# Minibinder design against an AtuA-like ferredoxin-fold protein

The target was a bacterial AtuA-like ferredoxin-fold domain-containing protein.

Target sequence: MKLWEIAHSRTGDKGNISNVSLIAYDAKDFEMLKEKVTPERVKEHFKGMVHGDVVRYELPNIHALNFVMYAALGGGVTRSLSVDMHGKGLSSYLLDMEI

Starting binder: MSLKKAKKKFKKMEKRFLKKYKDNSRLRGLFIDFSNVVPKLDSLEAMYAVFETFRDFMEEGEKKDAKEIKKYLKAIQ

Predicted complex (target, then binder):
Amino acid sequence: MKLWEIAHSRTGDKGNISNVSLIAYDAKDFEMLKEKVTPERVKEHFKGMVHGDVVRYELPNIHALNFVMYAALGGGVTRSLSVDMHGKGLSSYLLDMEI
Amino acid sequence: MSLKKAKKKFKKMEKRFLKKYKDNSRLRGLFIDFSNVVPKLDSLEAMYAVFETFRDFMEEGEKKDAKEIKKYLKAIQ
Repeated sequence: MKLWEIAHSRTGDKGNISNVSLIAYDAKDFEMLKEKVTPERVKEHFKGMVHGDVVRYELPNIHALNFVMYAALGGGVTRSLSVDMHGKGLSSYLLDMEI
Repeated sequence: MSLKKAKKKFKKMEKRFLKKYKDNSRLRGLFIDFSNVVPKLDSLEAMYAVFETFRDFMEEGEKKDAKEIKKYLKAIQ
């Protein structure tokens, strides 16, 4: 199943750091997101685009996960995803993850 | 502005909004969620990136209060 089936996403960014949220449409799905969408899976999913750490935070009151992604090497890879489109590229790319 | 000062400035903003929204569990929950993240952030760039997302959540609920988040973003950039 694709993440876009059960969640939506928003992005923020500054410099080489990107923030991507993953918000369950339904509270019942939040536990599955926590189990399935690990920082390690997100980093692998963004392989070649995010070269630094991926740090996950929980937002339990809005049933969301929040990923801070550190792009350690040249913005060229991150720029190819067009994060300046108000996060549209990173959000859409995250939501294509199969779980 | 230093990371420490940015976190102190957020703490003051949080106190005002939690008092303002003492009877609104949804907005209190949103602020509590982000206030638990802020101490863990390790740079002004991380703070900015996270708070752009927070601003967008606020705009969905309370457009006037999103302006305060926008002012905060301007102060820490």

All structures and binding effects were predicted by computer, not measured.

## Round 1: S43P

S43P gave a far looser predicted binder than the reference, the best design so far, which here was the starting sequence. Binder loop residue S43 had only grazed target I17, and the variant could not be placed reliably. Proline may have distorted the loop leading into helix 3.

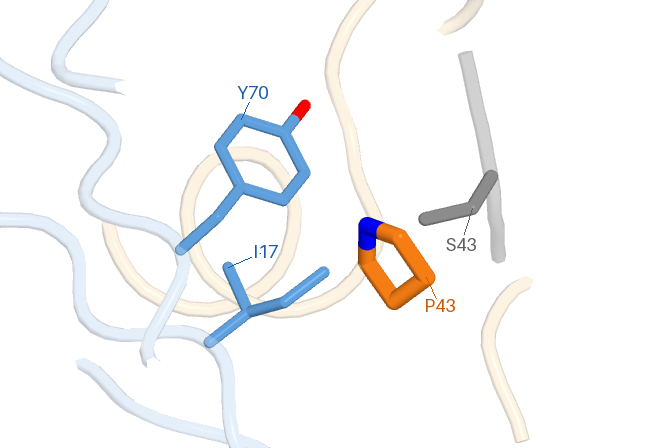
S43P overlaid on the earlier pose near target I17 and Y70, with the old side chain gray, the new one orange and target residues blue. In every panel, a dashed line is a polar contact in that particular model; a bond that most other predictions lack is treated as absent in the text.

## Round 2: D33I and T53Q

Together, D33I and T53Q were predicted to underperform the reference badly. Binder D33, in helix 2, had packed against target L59, P60 and N61 and hydrogen-bonded to N61 and the backbone of N61 and I62. Binder T53, in helix 3, had hydrogen-bonded to target N19. Isoleucine cannot make aspartate's side-chain bonds, but no dependable pose emerged, and neither mutation could be blamed alone.

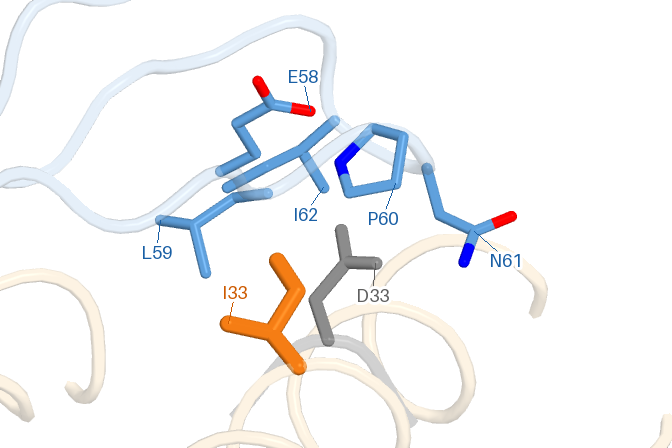
D33I overlaid on the earlier pose beside target residues E58 to I62.

## Round 3: A46F

Between the A46F variant and the reference, the better predicted binder was the reference. In helix 3, alanine had scarcely reached target I17 and Y70. Phenylalanine packed against both and V68, but binder D42 lost its hydrogen bond to Y70, suggesting that the ring crowded this corner.

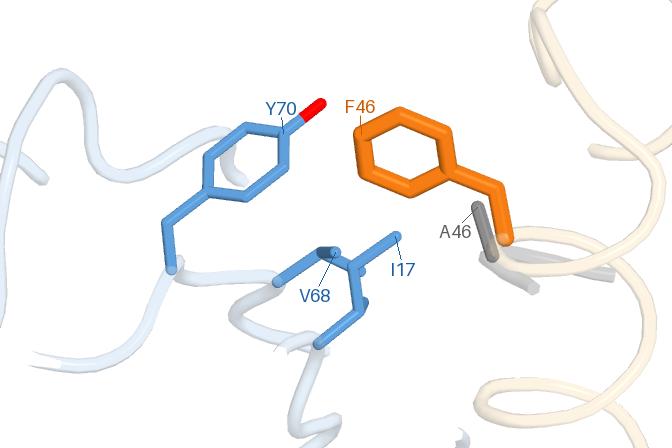
A46F with target I17, V68 and Y70.

## Round 4: D33S

D33S was a large step back in predicted binding. Serine kept only the packing against target L59 and lost every hydrogen bond to N61 and I62. Aspartate's reach and carboxylate probably both helped to anchor this target loop.

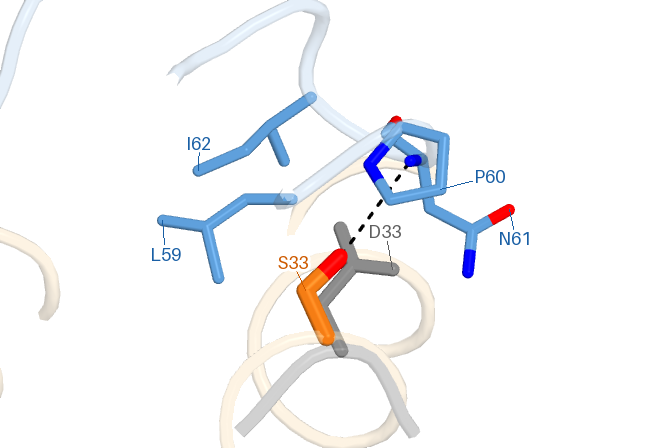
D33S with target L59, P60, N61 and I62.

## Round 5: E52N

With E52N, the modelled binder was looser than the reference. Asparagine, in helix 3, still packed against target G12 and removed a negative charge near target D13, but seemed too short to keep the hydrogen bond to D13's backbone. Binder E45 also lost contact with target I17.

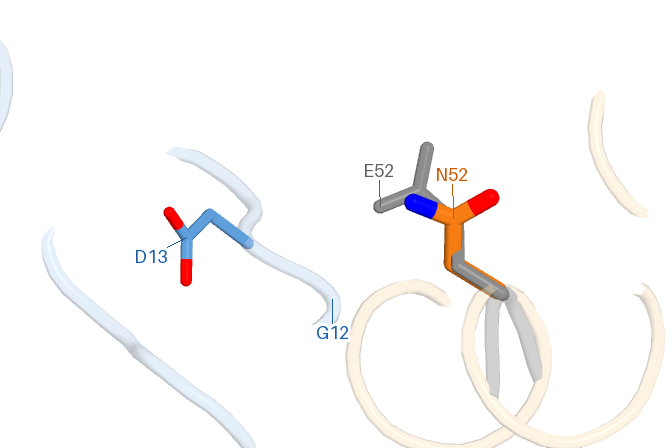
E52N with target G12 and D13.

## Round 6: I32L and K40N

The pair I32L and K40N roughly matched the reference in predicted binding and was not kept. Both sat in helix 2, where position 32 still only brushed target N61 and position 40 still packed against target Y57. The lysine's charge appeared dispensable.

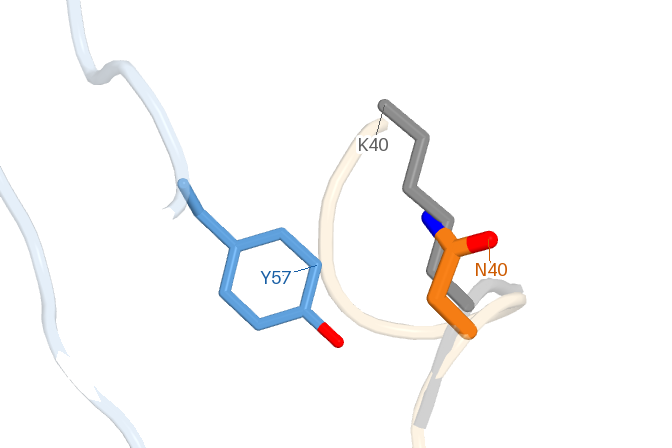
K40N with target Y57.

## Round 7: A49Y

Against A49Y, the reference was by far the better predicted binder. The helix 3 alanine had rested on target D13. Tyrosine instead met target K14, I17 and N19, with a backbone hydrogen bond to N19, while binder T53 gained a bond to target N66. However, binder K40, D42 and E45 lost contacts with target Y57, Y70 and K14, respectively. The bulky ring probably pushed the binder out of its seat.

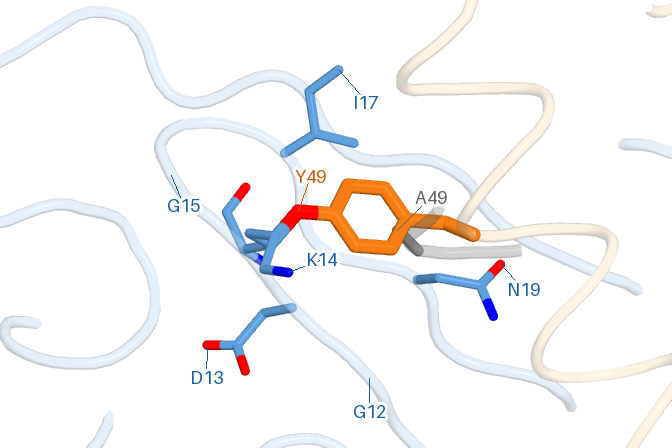
A49Y with target G12 to G15, I17 and N19.

## Round 8: E45D and E52Q

E45D with E52Q improved predicted binding, and this variant became the reference. In helix 3, D45 kept the contact with target K14 but lost I17. Q52 preserved the packing on target G12 and the hydrogen bond to D13's backbone, while shedding the like charge. Binder T53 also gained packing on target T11. Relief of repulsion without loss of reach was a plausible explanation, though this round could not separate the mutations.

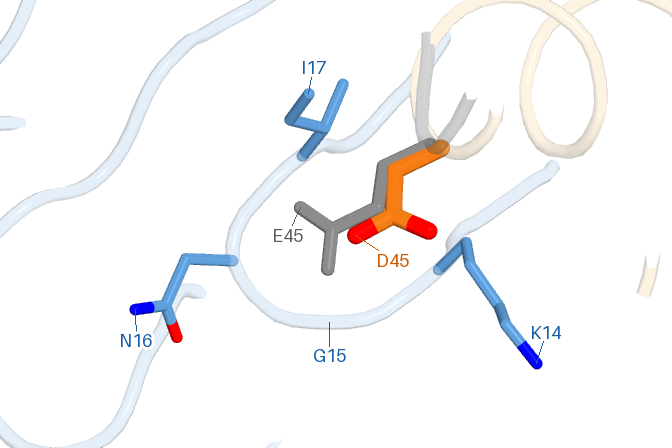
E45D with target K14, G15, N16 and I17.

## Round 9: L41T

L41T produced a much looser predicted binder than the reference. Leucine, in the loop after helix 2, had packed against target Y57, which threonine hardly reached. Binder T53 and F57 also lost packing on target R10, and T53 on T11, so the leucine may have steadied the whole interface.

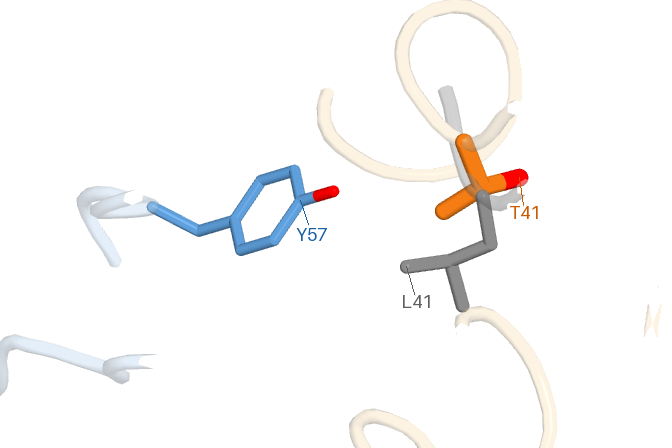
L41T with target Y57.

## Round 10: L41K and A46S

Combined, L41K and A46S fell far short of the reference in predicted binding. K41 packed against target Y57 and hydrogen-bonded to it, S46 packed against target I17, and binder T53 lost target T11. The contacts did not explain so large a drop, though both mutations placed polar groups against largely hydrophobic surfaces.

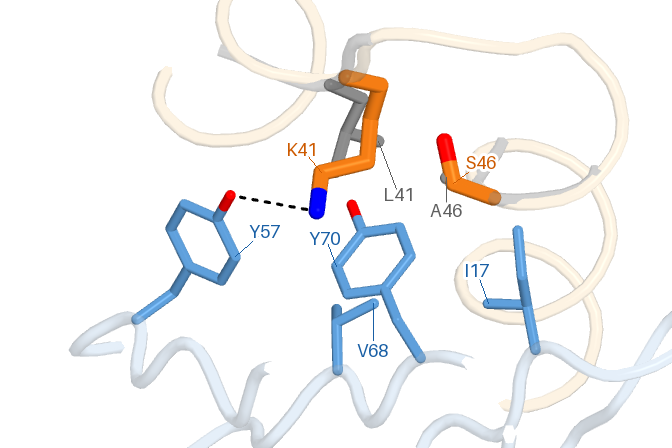
L41K and A46S with target I17, Y57, V68 and Y70.

## Round 11: D33Y and Q52L

Compared with the D33Y and Q52L variant, the reference was expected to bind much better. Y33 packed against target L59, I62 and N66 and hydrogen-bonded to N66, but gave up aspartate's bonds to the loop. L52 lost the bond to target D13's backbone. Binder T53 gained one to target G12's backbone, while binder L30, F34 and D56 lost their packing. Both polar anchors were gone, and either loss could have contributed.

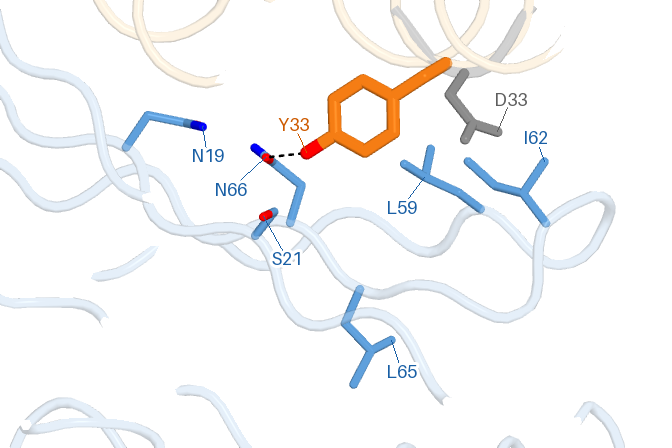
D33Y with target N19, S21, L59, I62, L65 and N66, the old binder overlaid on the new pose.

## Round 12: D56R and Q77M

D56R with Q77M was a regression in predicted binding. In helix 3, R56 traded packing against target R10 for a hydrogen bond to T11's backbone. The binder's terminal residue 77 only skimmed target K14 in either form. A positive charge near R10 was the likelier cause, but was not tested alone.

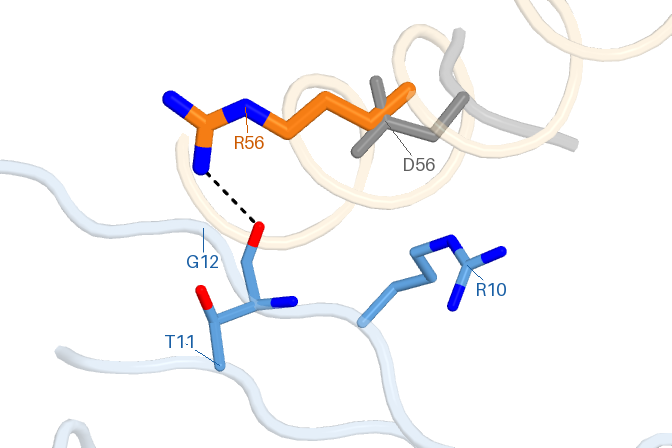
D56R with target R10, T11 and G12.

## Round 13: F57I

F57I yielded a tighter predicted binder and became the reference. This helix 3 position lost contact with target R10 but still packed against target I23 and I62. Binder G29 gained a backbone hydrogen bond to target N61, and binder E60 gained packing and a hydrogen bond with target H8. The smaller hydrophobic side chain probably let both helices settle closer.

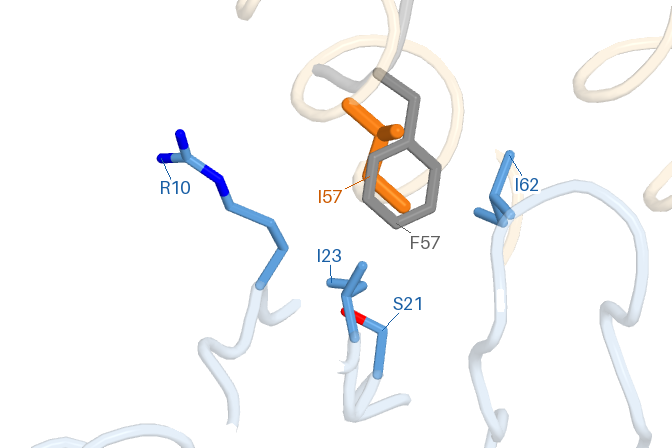
F57I with target R10, S21, I23 and I62.

## Round 14: D45E

Restoring glutamate with D45E left predicted binding about level with the reference, so D45 stayed. Either acid packed against target K14. This suggested that E52Q had supplied the gain in round 8.

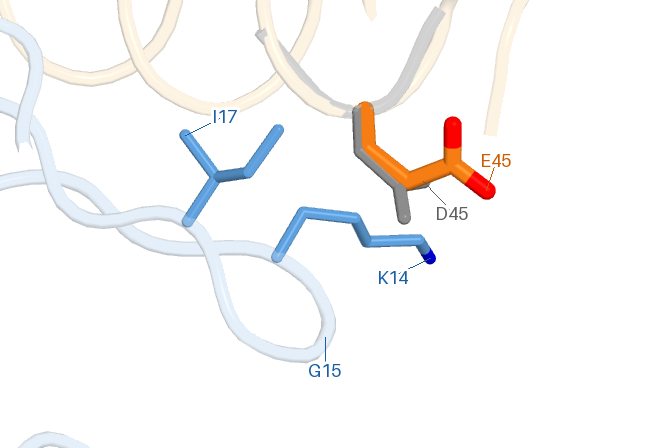
D45E with target K14, G15 and I17.

## Round 15: D33E and D45W

Given the reference and the D33E and D45W variant, the predictions strongly favored the reference. The variant had no trustworthy pose. Glutamate may have been too long for aspartate's bonds to target N61 and I62, and tryptophan removed an acid beside target K14, but their effects were not separated.

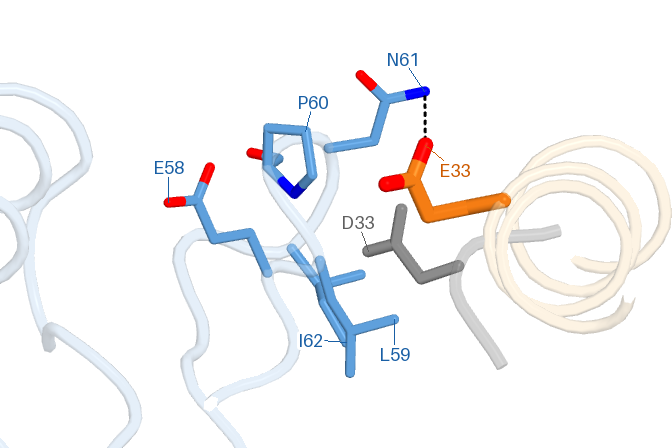
D33E with target residues E58 to I62.

## Round 16: I32T

I32T brought essentially no change in predicted binding and was not carried forward. Like isoleucine and leucine, threonine made only glancing contact with target N61, consistent with a peripheral position.

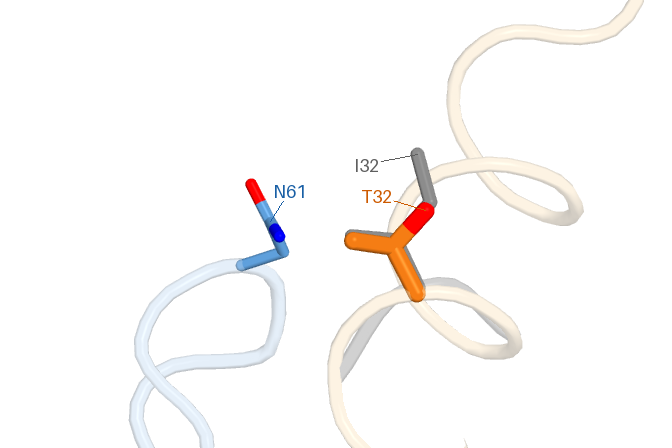
I32T with target N61.

## The best design

The round 13 design, carrying E45D, E52Q and F57I, was best overall. It was predicted to bind far better than the starting design, with a confidently modelled interface.

Final binder: MSLKKAKKKFKKMEKRFLKKYKDNSRLRGLFIDFSNVVPKLDSLDAMYAVFQTFRDIMEEGEKKDAKEIKKYLKAIQ

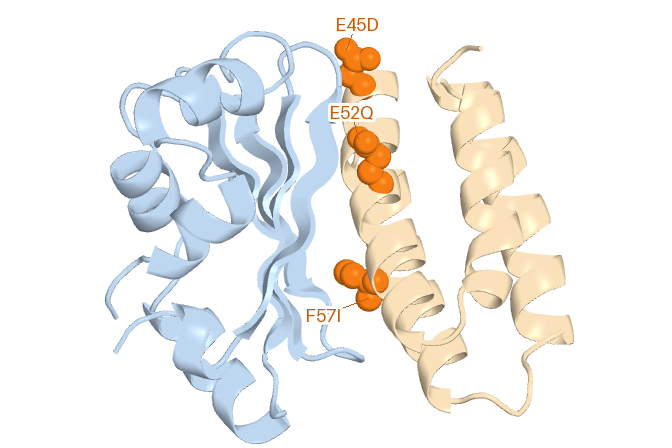
The final complex, with the target pale blue, the binder pale orange and side chains that differ from the start as orange spheres.

## What the target wants

On helix 2 and the following loop, the predictions favored binder D33 hydrogen-bonded to target N61 and I62, and leucine at 41 against target Y57. Every variant that replaced either fared far worse. Hydrophobic binder residues L30, F34 and V37, never varied, covered target I62, L59 and Y57.

On helix 3, they favored a neutral side chain at 52 long enough to hydrogen-bond to target D13's backbone, and isoleucine over phenylalanine at 57 against target I23 and I62. Binder T53 bonded to target N19, the acids D56 and E60 faced target R10, and either acid suited position 45 beside target K14. Positions 32 and 40 tolerated the replacements tried.

The predictions disfavored proline at 43, aromatic bulk at 46 or 49 and, less certainly, positive charge at 56. Added contacts did not help when existing anchors were lost.